Designing an antibody against a ladybird MADF domain

The site on this MADF domain-containing protein from Coccinellidae, the ladybirds, mixes charged side chains with hydrophobic ones across helices and loops. A binder must displace water from the hydrophobic patches without leaving the nearby charges unpartnered. All structures and outcomes here are computed rather than measured, with binding judged from the predicted interface.

Target sequence: MELNGKQVLVLIDLYQERRLLWDSSDSQHKLKNQRHDSLTEIAVSFEVDKNEIERKWKNFTSHFWREKKKEAETKRTWSGADEPYVSKWFAYQPINFLGDKNKPSKTQDSTKRK

Starting antibody Fv: VH: QVQLQESGAELVRPGASVKLSCKASGYTSTVYSFNWVKQRPGQGLEWIGNINLLLDTINYNQKFKDKATLTVDKSSNTAYIQLSSPTSEDSAVYYCTRLHRARVYWGQGTTLTVSA VL: DIQLTQSPALMSASPGEKVTMTCSASSSVDTIYWYQQKPRSSPKPWIYLISKLASGVPARFSGSGSGTSYSLTISSMEAEDAATYYCQQLNSYPYTFGGGTKLELK

Backbone model:
């Protein structure tokens, strides 16, 4: 399944509305039944298999963290003469809620590689 | 406030092709799909197929693949079902339905009668 | 194709009785939707995503289940609940319906 730009943004919006799916500090984040229900709602909205939705989201989050890493490396490499790296990925800003609003309160996990 | 307005009742002779319509209106900024459902008098519900506007696909129940043709006019948010070579078996109420945010919305139904 | 079998096909209940009807899927599904239909009317959304009540549905209705076994329950039958109830799976195409359970007032 391949999504165009508009479809990608719709999927991102649906996930953003469901904090338990992406915010590890959310009280429902580890509740299997609540996660199942939320993912099923997204899958029904797309009329696509739930596993395909999860696979697409994993690809988007991986892409986001790669872009976020490039941005952070510009800040650490002395770049006072040049502008910081700016992602050219159209979904970077829409998906940015993954980056800063949701530092794990107890895990100190600045990266969610798996 | 999402509404599906279906075309009016139709009476056709056997073999005379017929095209039914379903117009979506309301607050939604995105129409994800149009589905069609058949119900013969006194009988249950059968899913005919859909147009998934999010994925740009048309999907048919195999039972109806040679009977129904689904199309959409995206500019007017209007879906169509065309029934080829109607017989008395095609006499039914045809519903359009739509998924939006995991909720299903139903049109009022269009009664098709295929005369003897 | 995922087949849905509703049981019983026909049932009766007196006011105040608890009513339970079932929807069995031929293979596992992630969710089930339920519709209420009265004579000469279109089906109405009743329960979505297994257990969520559609707008305007009385709290005496509930839905439950997982995998291949789902149910709709009315905690206390009311005269207005007499109708035919259909389940539908939205897991994979074709989005099949069950054959219906006709619930009559006794």
């Amino acid at each position: 399944m391949e999504l165009n730009g508009k479809q990608v943004l719709v999927l991102i919006d649906l996930y953003q509305e469901r904090r338990l799916l992406w915010d590890s500090s959310d009280s429902q984040h580890k509740l299997k039944n609540q996660r199942h229900d939320s993912l099923t709602e997204i899958a029904v909205s797309f009329e696509v298999d739930k596993n395909e939705i999860e696979r697409k989201w994993k690809n988007f989050t991986s892409h986001f963290w790669r872009e976020k890493k490039k941005e952070a490396e510009t800040k650490r490499t002395w770049s006072g003469a040049d502008e910081p790296y700016v992602s050219k990925w159209f979904a970077y800003q829409p998906i940015n809620f993954l980056g800063d609003k949701n530092k794990p309160s107890k895990t100190q996990d600045s990266t969610k590689r798996k | 406030q999402v509404q599906l307005q279906e075309s009016g009742a139709e009476l056709v002779r056997p073999g005379a092709s017929v095209k039914l319509s379903c117009k979506a209106s309301g607050y939604t900024s995105t129409v994800y799909s149009f589905n069609w459902v058949k119900q013969r008098p006194g009988q249950g519900l059968e899913w005919i197929g859909n147009i998934n506007l999010l994925l740009d696909t048309i999907n048919y129940n195999q039972k109806f693949k040679d009977k129904a043709t689904l199309t959409v006019d995206k500019s007017s948010n209007t879906a169509y079902i065309q029934l080829s070579s109607p017989t008395s078996e095609d006499s039914a109420v045809y519903y359009c339905t739509r998924l939006h945010r995991a909720r299903v919305y139903w049109g009022q139904g269009t009664t098709l009668t295929v005369s003897a | 194709d995922i087949q849905l079998t509703q049981s019983p096909a026909l049932m009766s209940a007196s006011p105040g009785e608890k009513v339970t009807m079932t929807c069995s899927a031929s293979s596992s599904v992630d969710t089930i939707y339920w519709y209420q239909q009265k004579p000469r009317s279109s089906p109405k959304p009743w329960i979505y995503l297994i257990s969520k009540l559609a707008s305007g549905v009385p709290a005496r209705f509930s839905g439950s289940g997982s995998g291949t076994s789902y149910s709709l329950t009315i905690s206390s039958m009311e005269a207005e609940d007499a109708a035919t109830y259909y389940c539908q799976q939205l897991n994979s195409y074709p989005y099949t319906f069950g054959g219906g359970t006709k619930l009559e007032l006794k």

Numbering runs sequentially along each chain. Antibody residues are marked heavy or light, and all others belong to the target. Each variant is built on and compared with the incumbent, the best design so far, beginning with the starting antibody.

1. What do heavy L54M and light D30N do together? Their predicted effect is neutral, so neither is kept. In CDR-H2, methionine retains the backbone hydrogen bond to Q7 and the packing on F46, but rests against V10 instead of Q7. In CDR-L1, the aspartate only grazes H36, T40 and K50, whereas asparagine makes a backbone hydrogen bond to H36 and packs against K50.

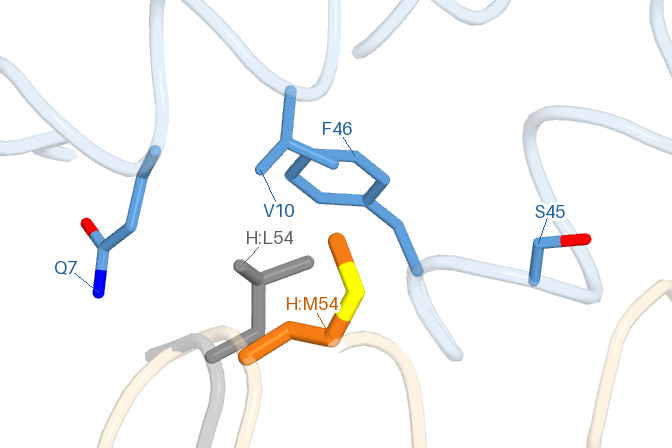
Heavy L54M beside Q7, V10, S45 and F46, with the old side chain gray, the new one orange and target residues blue. Only one of the repeated predictions is pictured each time, with dashes for its possible hydrogen bonds; the text counts only contacts that most of the models share.

2. How does heavy Y32I fare? The prediction is essentially unchanged, and tyrosine stays. Its ring in CDR-H1 lies against S45, which isoleucine hardly reaches, suggesting that this contact contributes little.

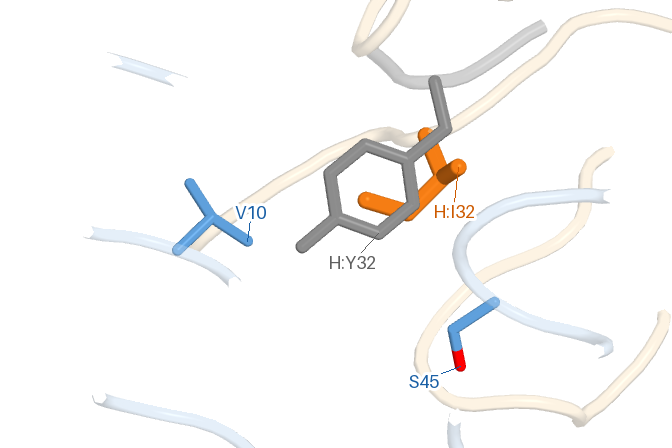
Heavy Y32I with target V10 and S45.

3. What follows from pairing heavy A102T with light T31A? The predicted effect is positive, and this variant becomes the incumbent. In CDR-H3, threonine still packs on E41 but lacks alanine's backbone hydrogen bond to S45. Light 31 goes from resting on T40 to brushing T40 and V44. Meanwhile, light D30 gains packing and a hydrogen bond with H36, and heavy L55 meets Q7. The loops may settle better, but neither mutation can be credited alone.

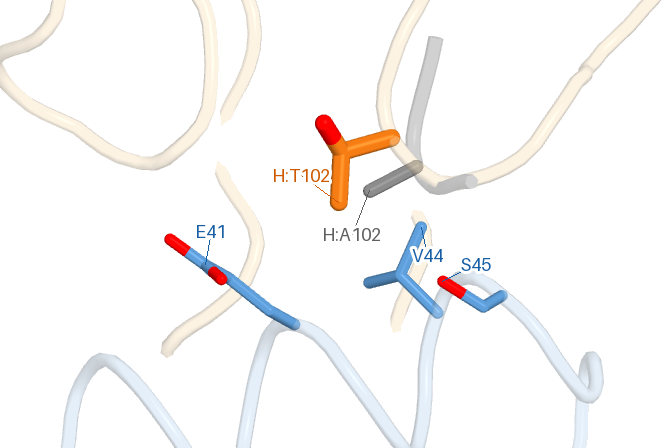
Heavy A102T with target E41, V44 and S45.

4. What happens with light Y93R? This mutation has a negative predicted effect. The CDR-L3 tyrosine hydrogen-bonds to E47, while arginine bonds to that residue's backbone, as light Y95 now does too. No salt bridge forms, so the flexible, charged side chain probably makes a poor substitute for the ring and its hydroxyl.

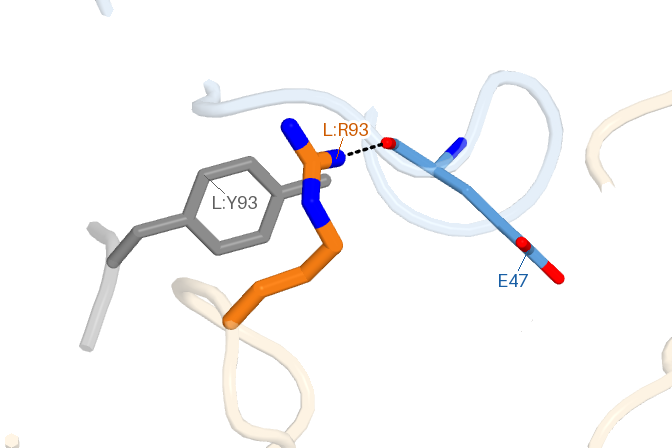
Light Y93R with target E47.

5. What does heavy S33T change? The effect is predicted to be negative. Threonine preserves this CDR-H1 serine's hydrogen bond to E47 and adds packing there, while light Y93 gains a bond to the E47 backbone. The contacts show no obvious loss, though the extra methyl may crowd the glutamate.

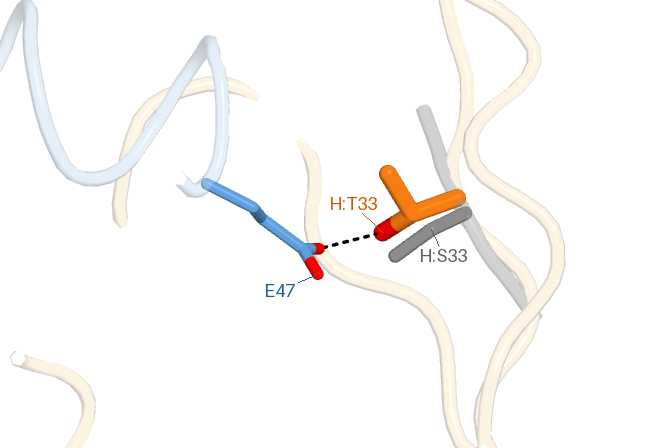
Heavy S33T with target E47.

6. How does light A31Y compare? Its predicted effect is strongly negative. Tyrosine presses on V44, which alanine only skims, and the antibody shifts. Light K52 gains a salt bridge to D37 and light Y95 a hydrogen bond to E47, but three links break: heavy L54 to Q7, heavy R101 to E17 and light D30 to H36. The ring seems too large for the original fit.

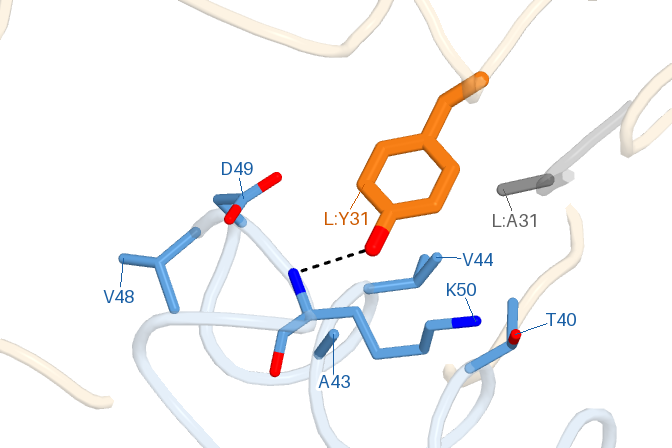
Light A31Y with target T40, A43, V44, V48, D49 and K50.

7. What comes of light L49F? The predicted effect is neutral, and leucine remains. Phenylalanine extends this CDR-L2 contact from E41 to T40 and V44 as well, and heavy R101 no longer sits near the like-charged R18. The ring is apparently tolerated without adding much.

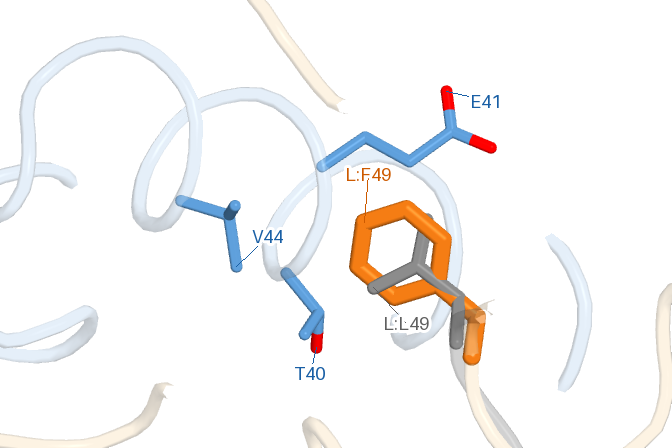
Light L49F with target T40, E41 and V44.

8. What does heavy R101G do? Here the predicted effect is negative. The CDR-H3 arginine makes a salt bridge with E17 and a backbone hydrogen bond to S45, while glycine merely grazes V44 and S45. Losing those links, and perhaps loosening the loop, appears to outweigh any relief of repulsion from R18.

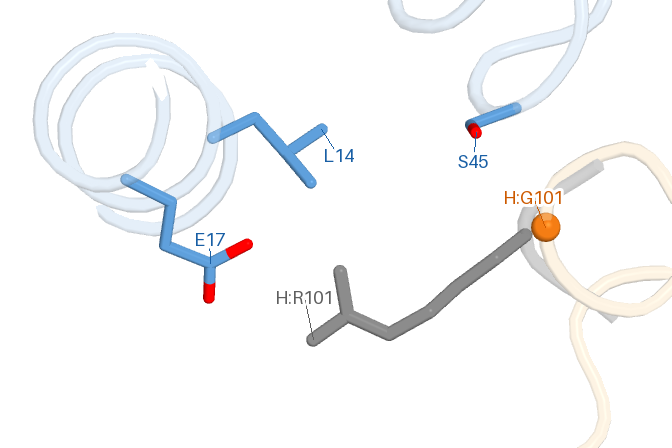
Heavy R101G with target L14, E17 and S45.

9. How do heavy N50K and N52Y fare as a pair? Together they have a negative predicted effect. In CDR-H2, lysine replaces a hydrogen bond to E47 with a salt bridge and packing. Tyrosine keeps the bond to the F46 backbone and also leans on E47. The antibody shifts, possibly to accommodate the bulk, but the cost cannot be assigned to either mutation.

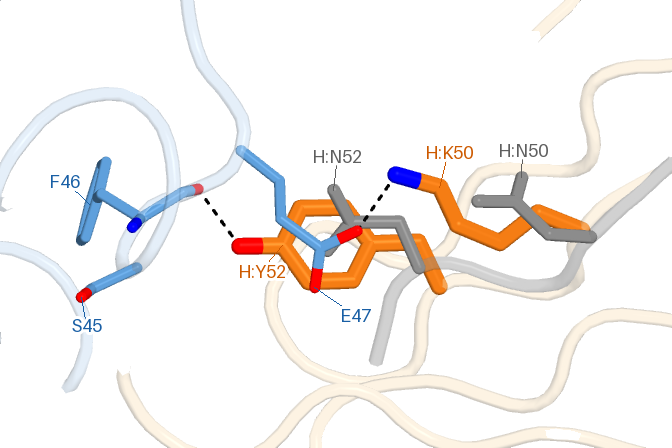
Heavy N50K and N52Y with target S45, F46 and E47, the old binder laid onto the new pose.

10. What about heavy L99F? The predicted effect comes out negative. This CDR-H3 leucine nestles against V44 and E47, whereas the larger phenylalanine scarcely touches either. A branched side chain probably matches this surface better than a flat ring.

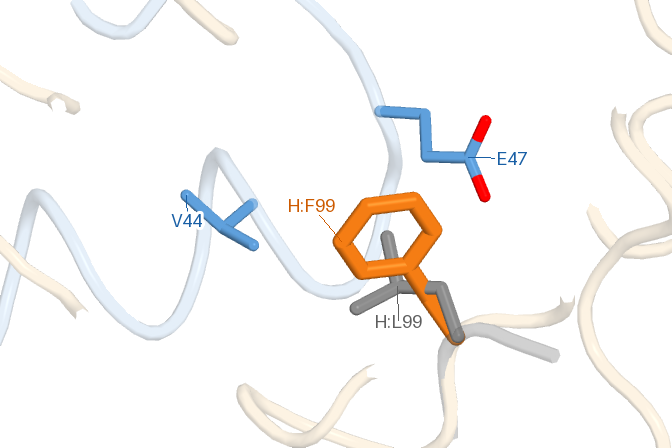
Heavy L99F with target V44 and E47.

11. What does light A31L bring? It brings a negative predicted effect. Leucine packs on V44 and light Y95 gains a hydrogen bond to E47, but light D30 loses hold of H36 and heavy L55 leaves Q7. As with tyrosine, bulk here seems to pull the neighbouring aspartate off its partner.

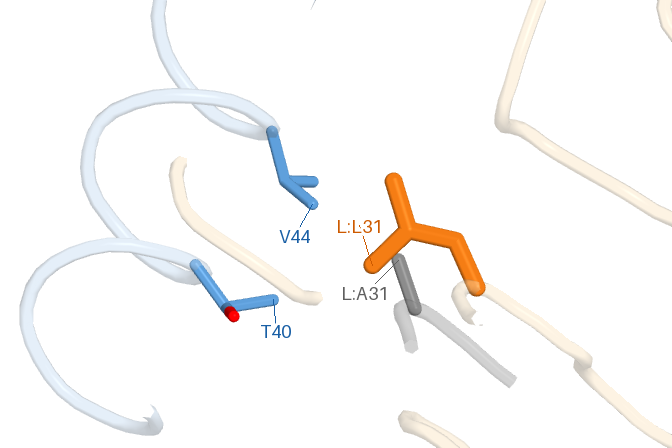
Light A31L with target T40 and V44.

12. How does heavy T102R turn out? The predicted effect is large and negative. Arginine keeps threonine's packing on E41 and adds a salt bridge to it, but light K52 loses its own bridge to E41 and pairs with D37. The two positive side chains may be competing for one carboxylate.

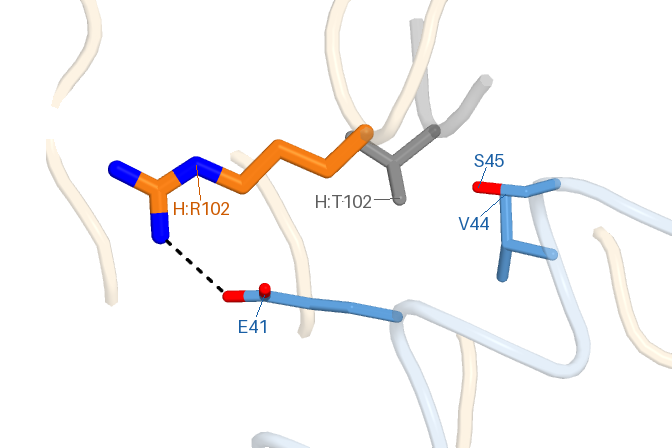
Heavy T102R with target E41, V44 and S45.

13. What happens when heavy S33R accompanies light L49F? The combination is strongly negative in its predicted effect. Arginine trades serine's hydrogen bond to E47 for a salt bridge, packing and a bond to the S45 backbone. Phenylalanine again covers T40, E41 and V44. Since light L49F alone is neutral, the arginine is the likelier cause, perhaps through crowding.

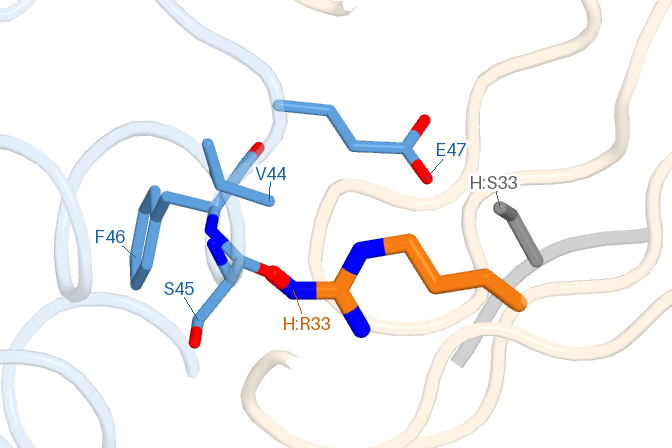
Heavy S33R with target V44, S45, F46 and E47.

14. What does heavy S33I do? A strongly negative effect is predicted. Isoleucine packs against E47 but cannot replace serine's hydrogen bond, and heavy L55 loses contact with Q7. Covering a carboxylate with hydrocarbon while removing its partner is probably costly.

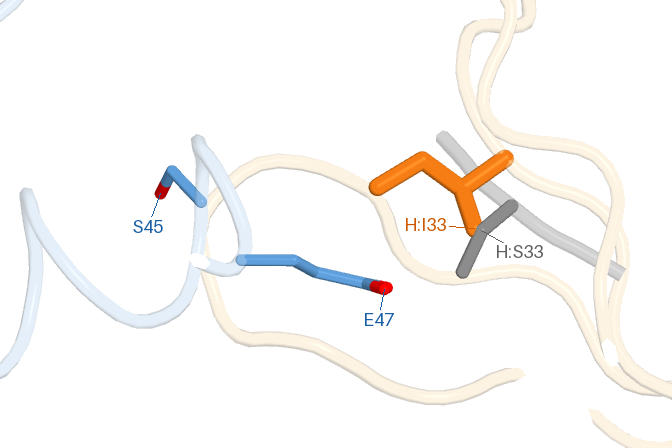
Heavy S33I with target S45 and E47.

15. And heavy S33K? The predicted effect is negative. Lysine lies along E47 and hydrogen-bonds to the S45 backbone, giving up serine's bond to the glutamate without forming a salt bridge. Every replacement tried here is larger than serine, which suggests that space is limited.

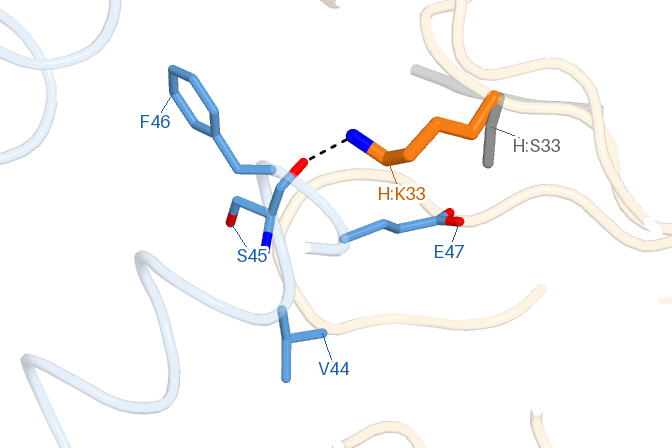
Heavy S33K with target V44, S45, F46 and E47.

16. How does heavy V31I compare? Its predicted effect is positive, making this variant the incumbent. Neither valine nor isoleucine at this CDR-H1 position touches the target consistently in this comparison, so the contacts leave the gain unexplained.

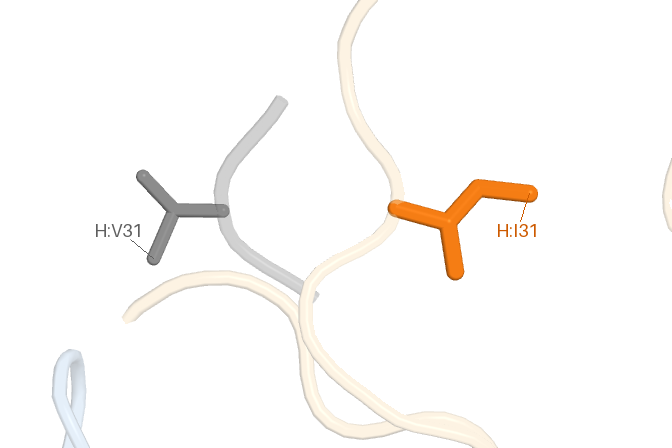
Heavy V31I, with the old binder laid onto the new pose and no target residue close enough to draw.

17. What follows from heavy L53D? The predicted effect is positive, and the mutation joins the incumbent. Neither side chain at this CDR-H2 position has a steady target contact, though light Y95 gains a hydrogen bond to E47. Aspartate may suit solvent exposure or feel the charge of nearby K6, but the contacts establish neither explanation.

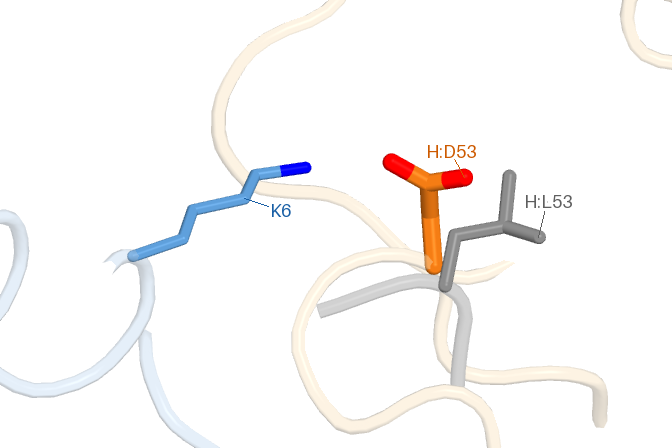
Heavy L53D with target K6.

18. What does light L49R change? Its predicted effect is strongly negative. Leucine now only brushes T40, E41 and V44, while arginine packs on E41 and forms salt bridges with D37 and E41. However, light K52 loses its bridge to E41, light D30 its packing on H36, and heavy N52 its bond to the F46 backbone. The new charge pairs apparently disturb more than they contribute.

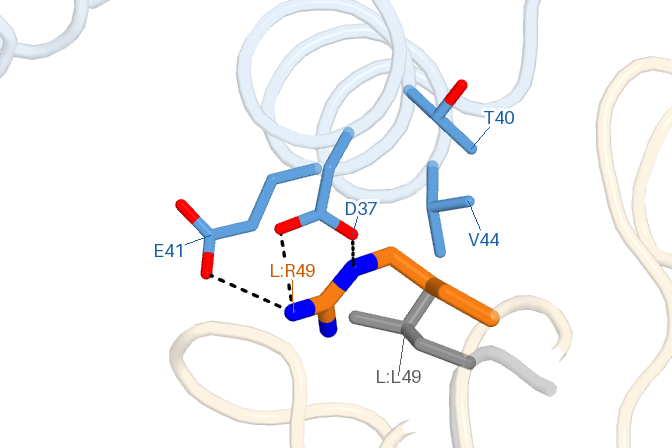
Light L49R with target D37, T40, E41 and V44.

The best design overall is variant 17, carrying heavy V31I, L53D and A102T with light T31A. Its predicted improvement over the start is large, and its interface is modelled with confidence. In this final model, heavy I31 does pack against V10, L14 and S45, a possible explanation for its benefit.

Final antibody: VH: QVQLQESGAELVRPGASVKLSCKASGYTSTIYSFNWVKQRPGQGLEWIGNINDLLDTINYNQKFKDKATLTVDKSSNTAYIQLSSPTSEDSAVYYCTRLHRTRVYWGQGTTLTVSA VL: DIQLTQSPALMSASPGEKVTMTCSASSSVDAIYWYQQKPRSSPKPWIYLISKLASGVPARFSGSGSGTSYSLTISSMEAEDAATYYCQQLNSYPYTFGGGTKLELK

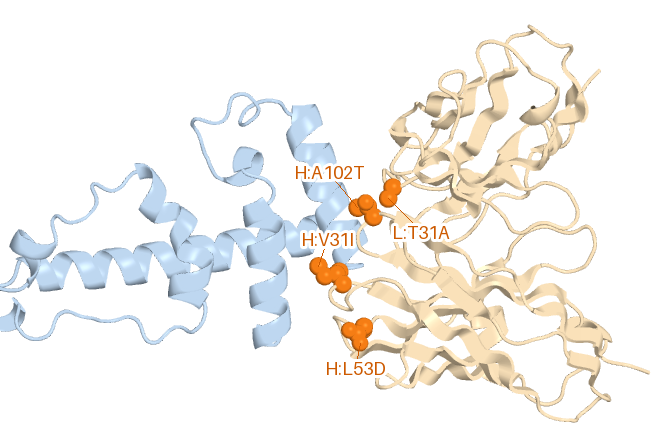
The whole final complex, with the target pale blue, the binder pale orange and side chains that differ from the start as orange spheres.

What does this target want from a binder? The predictions favor surrounding E47 with neutral hydrogen-bond donors: a small serine at heavy 33, asparagine at heavy 50, and tyrosines at light 93 and 95. Heavy N52 holds the neighbouring F46 backbone. Aliphatic side chains suit the hydrophobic patches, with heavy L99 on V44, heavy I31 on V10 and L14, and heavy L54 and L55 around F46.

The favored design pairs heavy R101 with E17, light K52 with E41, and light D30 with K50 and H36. It keeps light 31 small and heavy 102 compact, with aspartate at heavy 53. The predictions argue against bulk at heavy 33 or light 31, phenylalanine at heavy 99, and extra positive side chains aimed at E41 or E47, even where they form salt bridges.